Student: What is the target, and where does the binder sit on it?

Tutor: It is an orphan protein from Vibrionales, possibly just one domain of it. The binder is a nanobody, and its site is mostly helical, with both hydrophobic and charged side chains.

Student: Here is the target sequence: MKRRKDIFNAFFKAQDRFQLAAPSGFEPDVIHDYIHWGMVLSSSYEHEAEDENLLLCELFLRQVYFHLLEAIQDPTRTRTFRRVCLDSVHTPLFCLKRYYYQFEHGDVKFLQLQQQLRLIQTFLD

And the starting nanobody, numbered sequentially rather than by an antibody scheme: DVQLVESGGGLVQAGGSLRVSCAASGRTSRILLMGWFRQAPGKEREFVAAIVWIDGETYYADSVKGRFTISRDSAKNTVYLQMNSLKPEDTAVYYCAAMSADSVLSSPPSGLDYYWGQGTQVTVSS

Structure prediction before any mutation:
């Protein structure tokens, strides 16, 4: 209970900082901190976890992934911020792969997520 | 913190269509999921459909798959439920629900509470 609330507070603090303009030179710190706490929070709801809740696991993983995709495409973000997001997006994508591959037809769902990233990468090139 | 206002309910003949909508206001920045539940007289409230707010991924109860479509307008913080091929069994009060991450900070750790609308009556006559 108390530990979950501490993780939850850390996650939303990191998310709020991610959504704001990162201080120059701190882009990796802001982005990696958000990803870190997103992965910690989502793993606390995984299959066989004490407080298993697969819906919340999925929702938090998707939130981190799609926030990164949004940031990569957002022209109001600095080029450094967008590049670090692009360099880091494979971390939550891997967690989403692991999540969906435990389900029948989960590979289809994962391939859709991967396709969205590939399309963004193609547009940037 | 989050207020939900439903609209669009009413009376419709079997086989007909109806669209309900729900607008969210207040502290909407942390909405994770929006959706619809329904409750027929004497029955428990049951899940109908949900949409993941960040990406638009959708989920449906088996009883409505292929007939109902949930969608969103993220700029308006509004979710829609298009109900086609309606059956008398679909008669219920339809409740808009929003799962917000803010409720985890104020709730027991076993789950997130939903914010609920007041409900809108959908009646399907034979």
């Amino acid at each position: 209970m108390k530990r979950r609330k501490d993780i939850f507070n850390a996650f939303f603090k990191a998310q709020d900082r991610f959504q704001l303009a990162a201080p120059s030179g701190f882009e990796p710190d802001v982005i990696h901190d958000y990803i870190h706490w997103g992965m910690v929070l989502s793993s606390s709801y995984e299959h066989e976890a004490e407080d298993e809740n697969l819906l919340l696991c999925e929702l938090f993983l998707r939130q981190v992934y799609f926030h990164l995709l949004e940031a990569i495409q957002d022209p109001t973000r600095t080029r450094t911020f967008r590049r670090v997001c692009l360099d880091s997006v494979h971390t939550p994508l891997f967690c989403l792969k692991r999540y969906y591959y435990q389900f029948e037809h989960g590979d289809v769902k994962f391939l859709q997520l991967q396709q969205q990233l590939r399309l963004i990468q193609t547009f940037l090139d | 913190d989050v207020q939900l206002v439903e609209s669009g309910g009413g009376l419709v003949q079997a086989g007909g269509s109806l669209r309900v909508s729900c607008a969210a206001s207040g502290r909407t920045s942390r909405i994770l999921l929006m959706g619809w539940f329904r409750q027929a007289p004497g029955k428990e409230r049951e899940f109908v459909a949900a949409i993941v707010w960040i990406d638009g991924e959708t989920y449906y109860a088996d009883s409505v798959k292929g007939r109902f479509t949930i969608s969103r307008d993220s700029a308006k913080n509004t979710v829609y439920l298009q109900m086609n091929s309606l059956k008398p069994e679909d008669t219920a009060v339809y409740y808009c629900a929003a799962m917000s991450a803010d409720s985890v900070l104020s709730s027991p750790p076993s789950g997130l509470d939903y914010y609920w609308g007041q409900g809108t009556q959908v009646t399907v006559s034979s």

Tutor: All the structures and changes in binding we discuss are computed, not measured. Each mutant is compared with the parent sequence, the best design up to that point.

Student: What does R30S do in the binder's CDR1?

Tutor: It is predicted to destabilize the complex greatly. R30 lies against the target's F12 and forms a salt bridge with its D16, while the mutant has no reliable pose. Serine probably lacks both the reach and the charge for this spot.

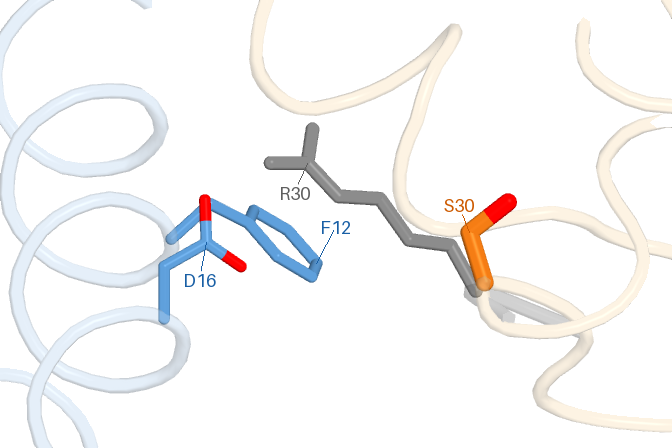
R30S near the target's F12 and D16, overlaid on the parent's pose, with the old side chain gray, the new one orange and target residues blue. In every panel, a dashed line is a polar contact in that particular model; a bond that most other predictions lack is treated as absent in the text.

Student: What about E57D in CDR2 with V104L in CDR3?

Tutor: Predicted affinity is higher, and this becomes the parent sequence. The shorter D57 keeps the salt bridges to the target's R62 and K109. V104 touches only the target's F8, whereas leucine also reaches L56 and F60. Either substitution could account for the gain.

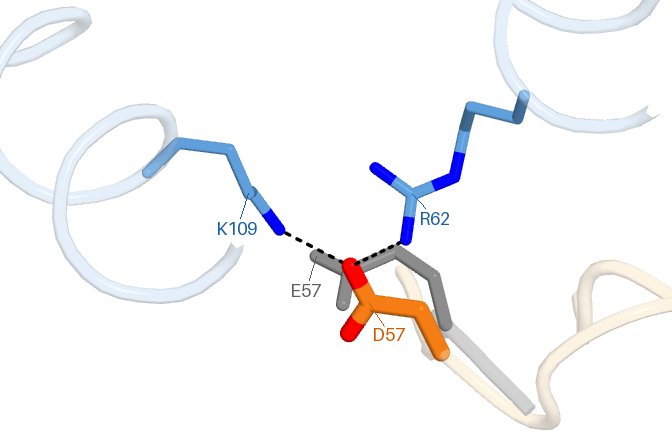
E57D with the target's R62 and K109.

Student: And I54A, in CDR2?

Tutor: That is predicted to be strongly deleterious. I54 rests on the target's R62, Q63 and H67, and with alanine the binder cannot be placed with confidence. A lone methyl group presumably covers too little of that helix surface.

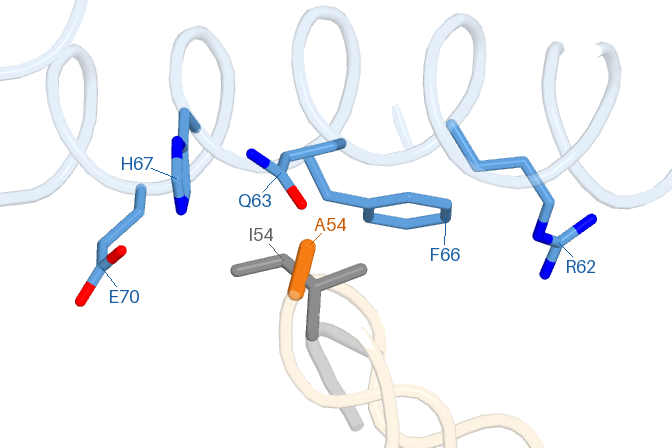
I54A amid the target's R62, Q63, F66, H67 and E70.

Student: How does Y59P fare in the same loop?

Tutor: Predicted affinity is far lower. Y59 hydrogen-bonds to the target's E58, and proline has no donor to offer. It may also distort the backbone, though the mutant's pose is too uncertain to tell.

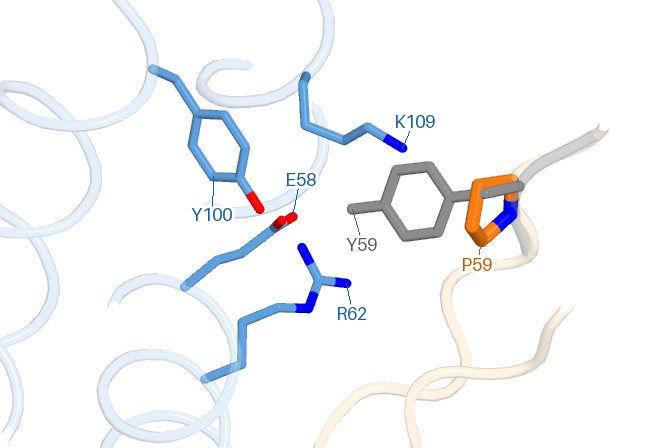
Y59P overlaid on the parent's pose, near the target's E58, R62, Y100 and K109.

Student: Suppose R30K is combined with L105Q in CDR3.

Tutor: The pair is predicted to destabilize the complex severely. In the parent, R30 lies on the target's F12 and L105 on its F8. The mutant docks differently, and neither new residue holds a consistent contact. Lysine lacks arginine's flat guanidinium group and glutamine is more polar than leucine, so either might suit an aromatic ring less well.

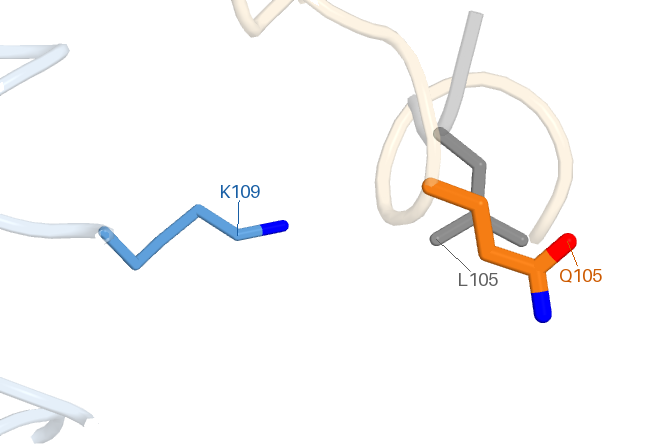
L105Q and the target's K109, with the parent binder superimposed on the new pose.

Student: What happens with L33I in CDR1?

Tutor: Predicted affinity is lower. L33 only grazes the target's L55 and L59, and isoleucine packs against both, but the binder's Y59 loses its hydrogen bond to E58. The closer packing may shift the binder at the expense of that bond.

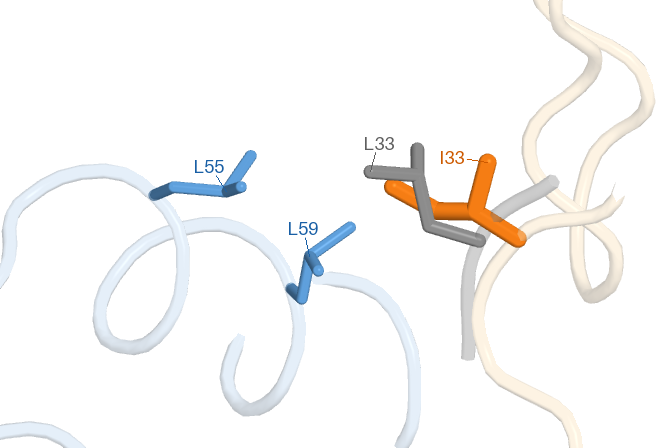
L33I facing the target's L55 and L59.

Student: And L33W together with Y59H?

Tutor: This mutant is predicted to be highly deleterious, and no trustworthy pose emerges. Tryptophan may be too bulky beside the target's L55 and L59, or histidine too short to replace tyrosine's bond to E58. The two effects cannot be separated here.

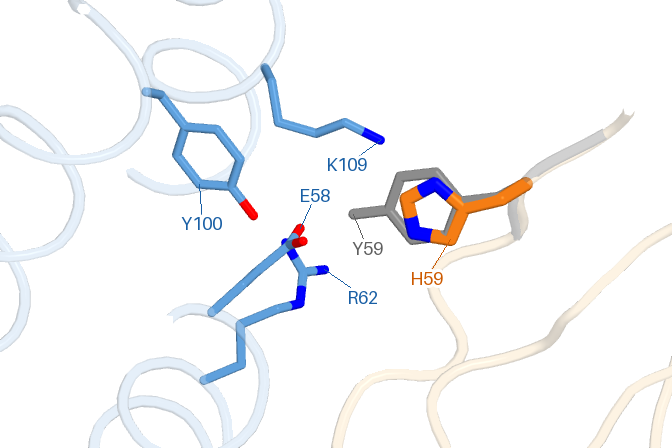
Y59H overlaid on the parent's pose, beside the target's E58, R62, Y100 and K109.

Student: What about L32P in CDR1 with Y59R?

Tutor: Predicted affinity falls a long way. In the parent, L32 sits against the target's F60 and Q63, and Y59 bonds to E58; the mutant's placement is uncertain. Proline could reshape CDR1, and arginine adds charge to CDR2, but this pair alone cannot assign the blame.

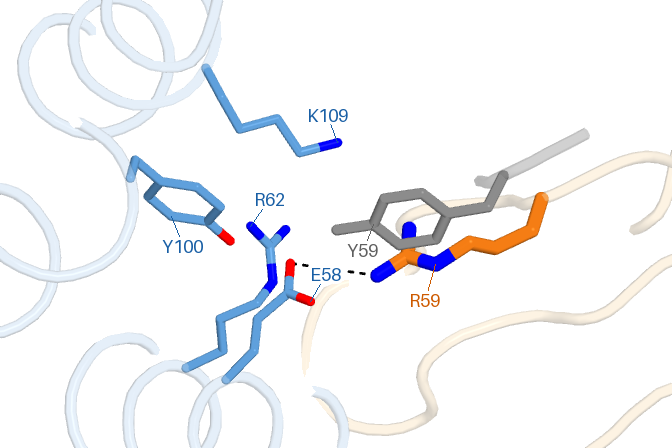
Y59R with the target's E58, R62, Y100 and K109.

Student: How about V52I in CDR2 and A101L in CDR3?

Tutor: Together they are predicted to destabilize the complex. Residue 52 touches the target's L59 either way. A101 lies on the target's F12, while leucine meets F8 and F60 instead. Larger side chains may disturb the fit, but the contacts give no clear cause.

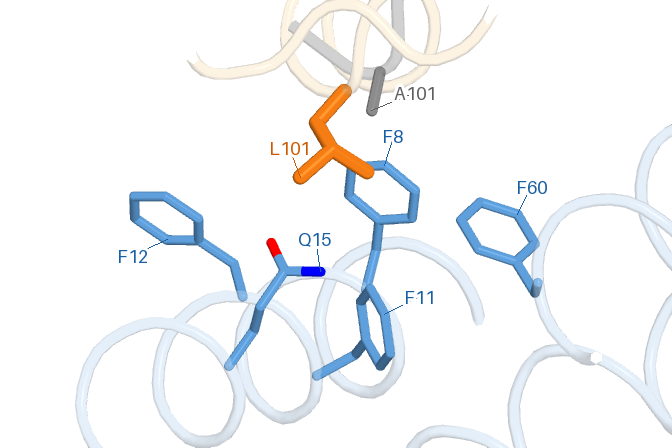
A101L among the target's F8, F11, F12, Q15 and F60.

Student: What does I54Y do?

Tutor: Predicted affinity is much lower. Isoleucine's packing on the target's R62, Q63 and H67 gives way to an unreliable pose. Since alanine also fares badly, the position seems to need a medium-sized side chain, with an aromatic ring probably too large.

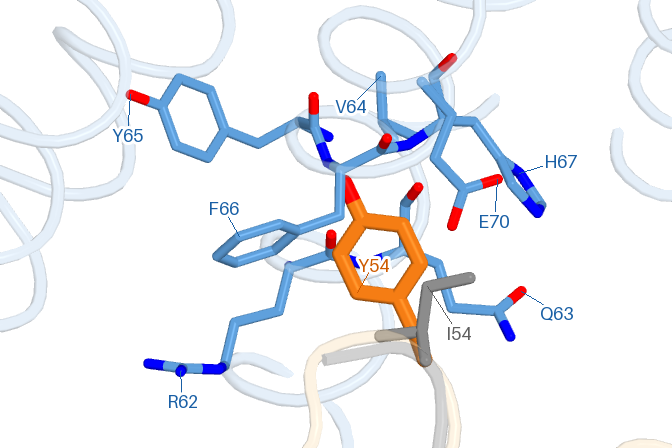
I54Y overlaid on the parent's pose, along the target's helix from R62 to E70.

Student: And R30L?

Tutor: It is predicted to be very deleterious. Leucine could in principle pack on the target's F12 as R30 does, yet no dependable pose is found. Taken with the serine mutant, this suggests that arginine's length and charge matter, perhaps because the target's D16 is nearby.

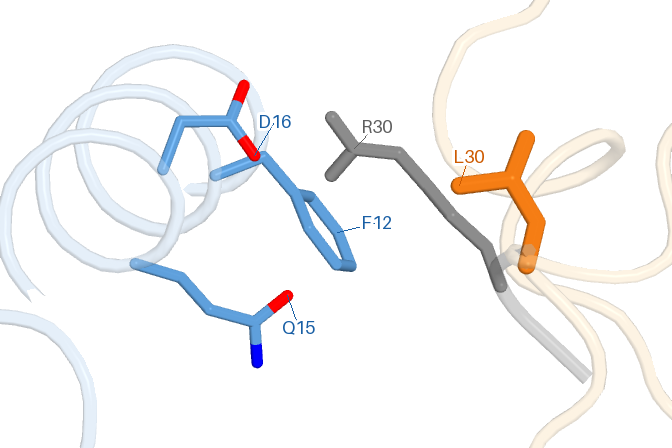
R30L overlaid on the parent's pose, near the target's F12, Q15 and D16.

Student: What is the effect of D57N?

Tutor: A large drop in affinity is predicted, and the pose becomes doubtful. Asparagine is about the size of aspartate but neutral, so it cannot form salt bridges with the target's R62 and K109. Both glutamate and aspartate make them, which points to negative charge as the requirement.

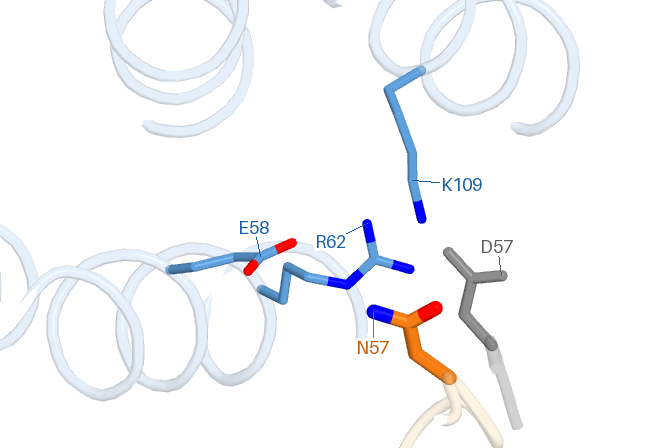
D57N with the target's E58, R62 and K109.

Student: What about M99I with L104V, both in CDR3?

Tutor: They are predicted to stabilize the complex, and both enter the parent sequence. M99 packs on the target's L55, whereas isoleucine just brushes L55 and L59. Valine, restored at 104, keeps the target's F8 and L56 but gives up F60. Elsewhere, the binder's P109 now meets the target's D51. CDR3 may settle more comfortably, but the contacts do not really explain the gain, and neither substitution can be credited alone.

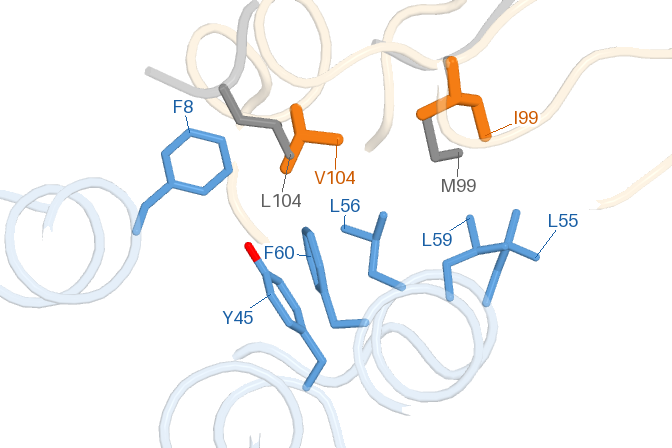
L104V and M99I with the target's F8, Y45, L55, L56, L59 and F60.

Student: And D55S in CDR2 with L105E?

Tutor: Predicted affinity is far lower, with no convincing pose. In the parent, D55 forms a salt bridge with the target's R62 and rests on F66, while L105 packs on K5 and F8. Serine removes a paired charge and glutamate brings a charge to a hydrophobic contact, so either could be costly.

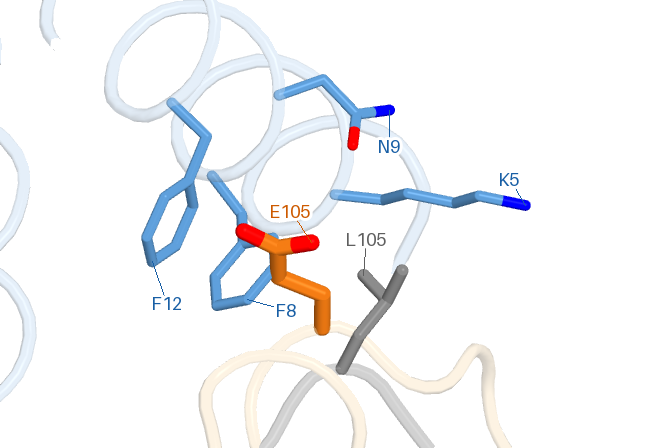
L105E overlaid on the parent's pose, near the target's K5, F8, N9 and F12.

Student: How does I99T fare?

Tutor: It is predicted to destabilize the complex markedly. I99 makes light contact with the target's L55 and L59, and threonine keeps no stable contact. That is a large effect for so little packing. Methionine and isoleucine are both nonpolar, so a hydroxyl may be poorly tolerated near those leucines.

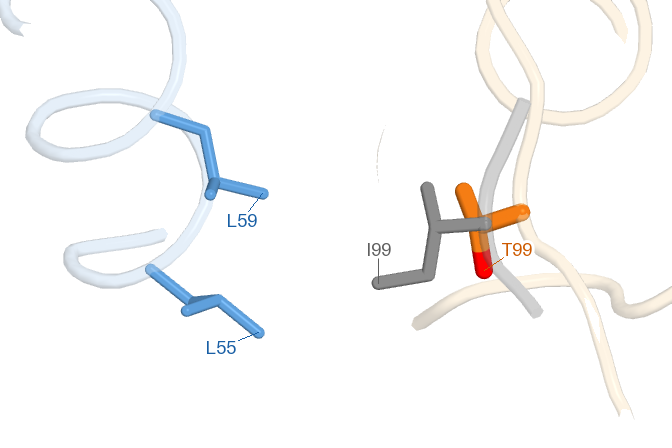
I99T beside the target's L55 and L59.

Student: What about Y59R on its own?

Tutor: It is predicted to be beneficial and is carried forward. Y59 hydrogen-bonds to the target's E58 and packs on K109, while arginine forms a salt bridge with E58. That seems to outweigh the nearby positive charges of the target's R62 and K109, and the loss of the contact between the binder's P109 and D51. It also makes L32P the likelier cause of the earlier pair's loss, although the parent sequence differs.

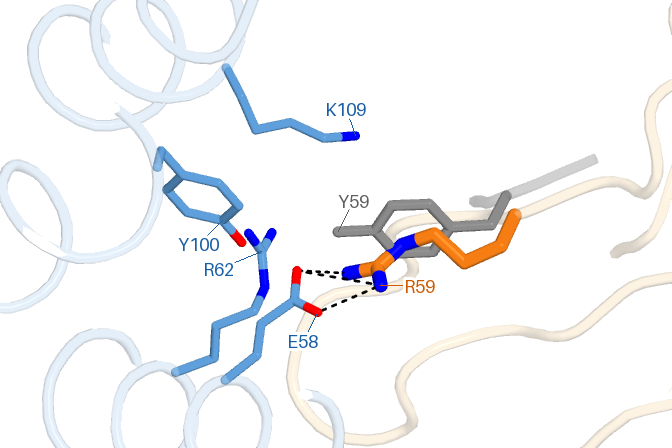
Y59R beside the target's E58, R62, Y100 and K109.

Student: Which design is best overall?

Tutor: This last mutant, which differs from the start by E57D, Y59R and M99I. Its predicted affinity is far higher than the starting nanobody's, and its interface is modelled with confidence.

Its sequence is: DVQLVESGGGLVQAGGSLRVSCAASGRTSRILLMGWFRQAPGKEREFVAAIVWIDGDTRYADSVKGRFTISRDSAKNTVYLQMNSLKPEDTAVYYCAAISADSVLSSPPSGLDYYWGQGTQVTVSS

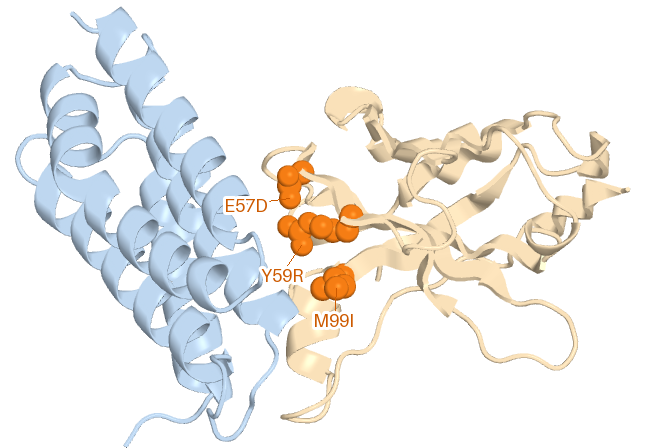
The final complex, with the target pale blue, the binder pale orange and the side chains changed by E57D, Y59R and M99I as orange spheres.

Student: So what does this target want from a binder?

Tutor: The predictions favor complementary charges on CDR2: an acid at 57 for the target's R62 and K109, probably another at 55 for R62, and arginine at 59 for E58. Between them and CDR1, a medium-sized hydrophobic residue, isoleucine at 54, covers the target's R62, Q63, F66 and H67. In CDR1, arginine is preferred at 30, facing F12 and D16.

The target's hydrophobic patch of F8, F12, L55, L56, L59 and F60 is met by the binder's L32, L33, V52, I99, A101, V104, L105 and L112. Modest nonpolar side chains appear to suit it, though much of that evidence comes from paired substitutions, and extra packing does not reliably help.

The predictions argue against replacing R30, neutralizing 57, putting a tiny or aromatic residue at 54, and placing threonine at 99 or proline at 59. Less certainly, they also disfavor proline at 32, tryptophan at 33 and polar residues at 105.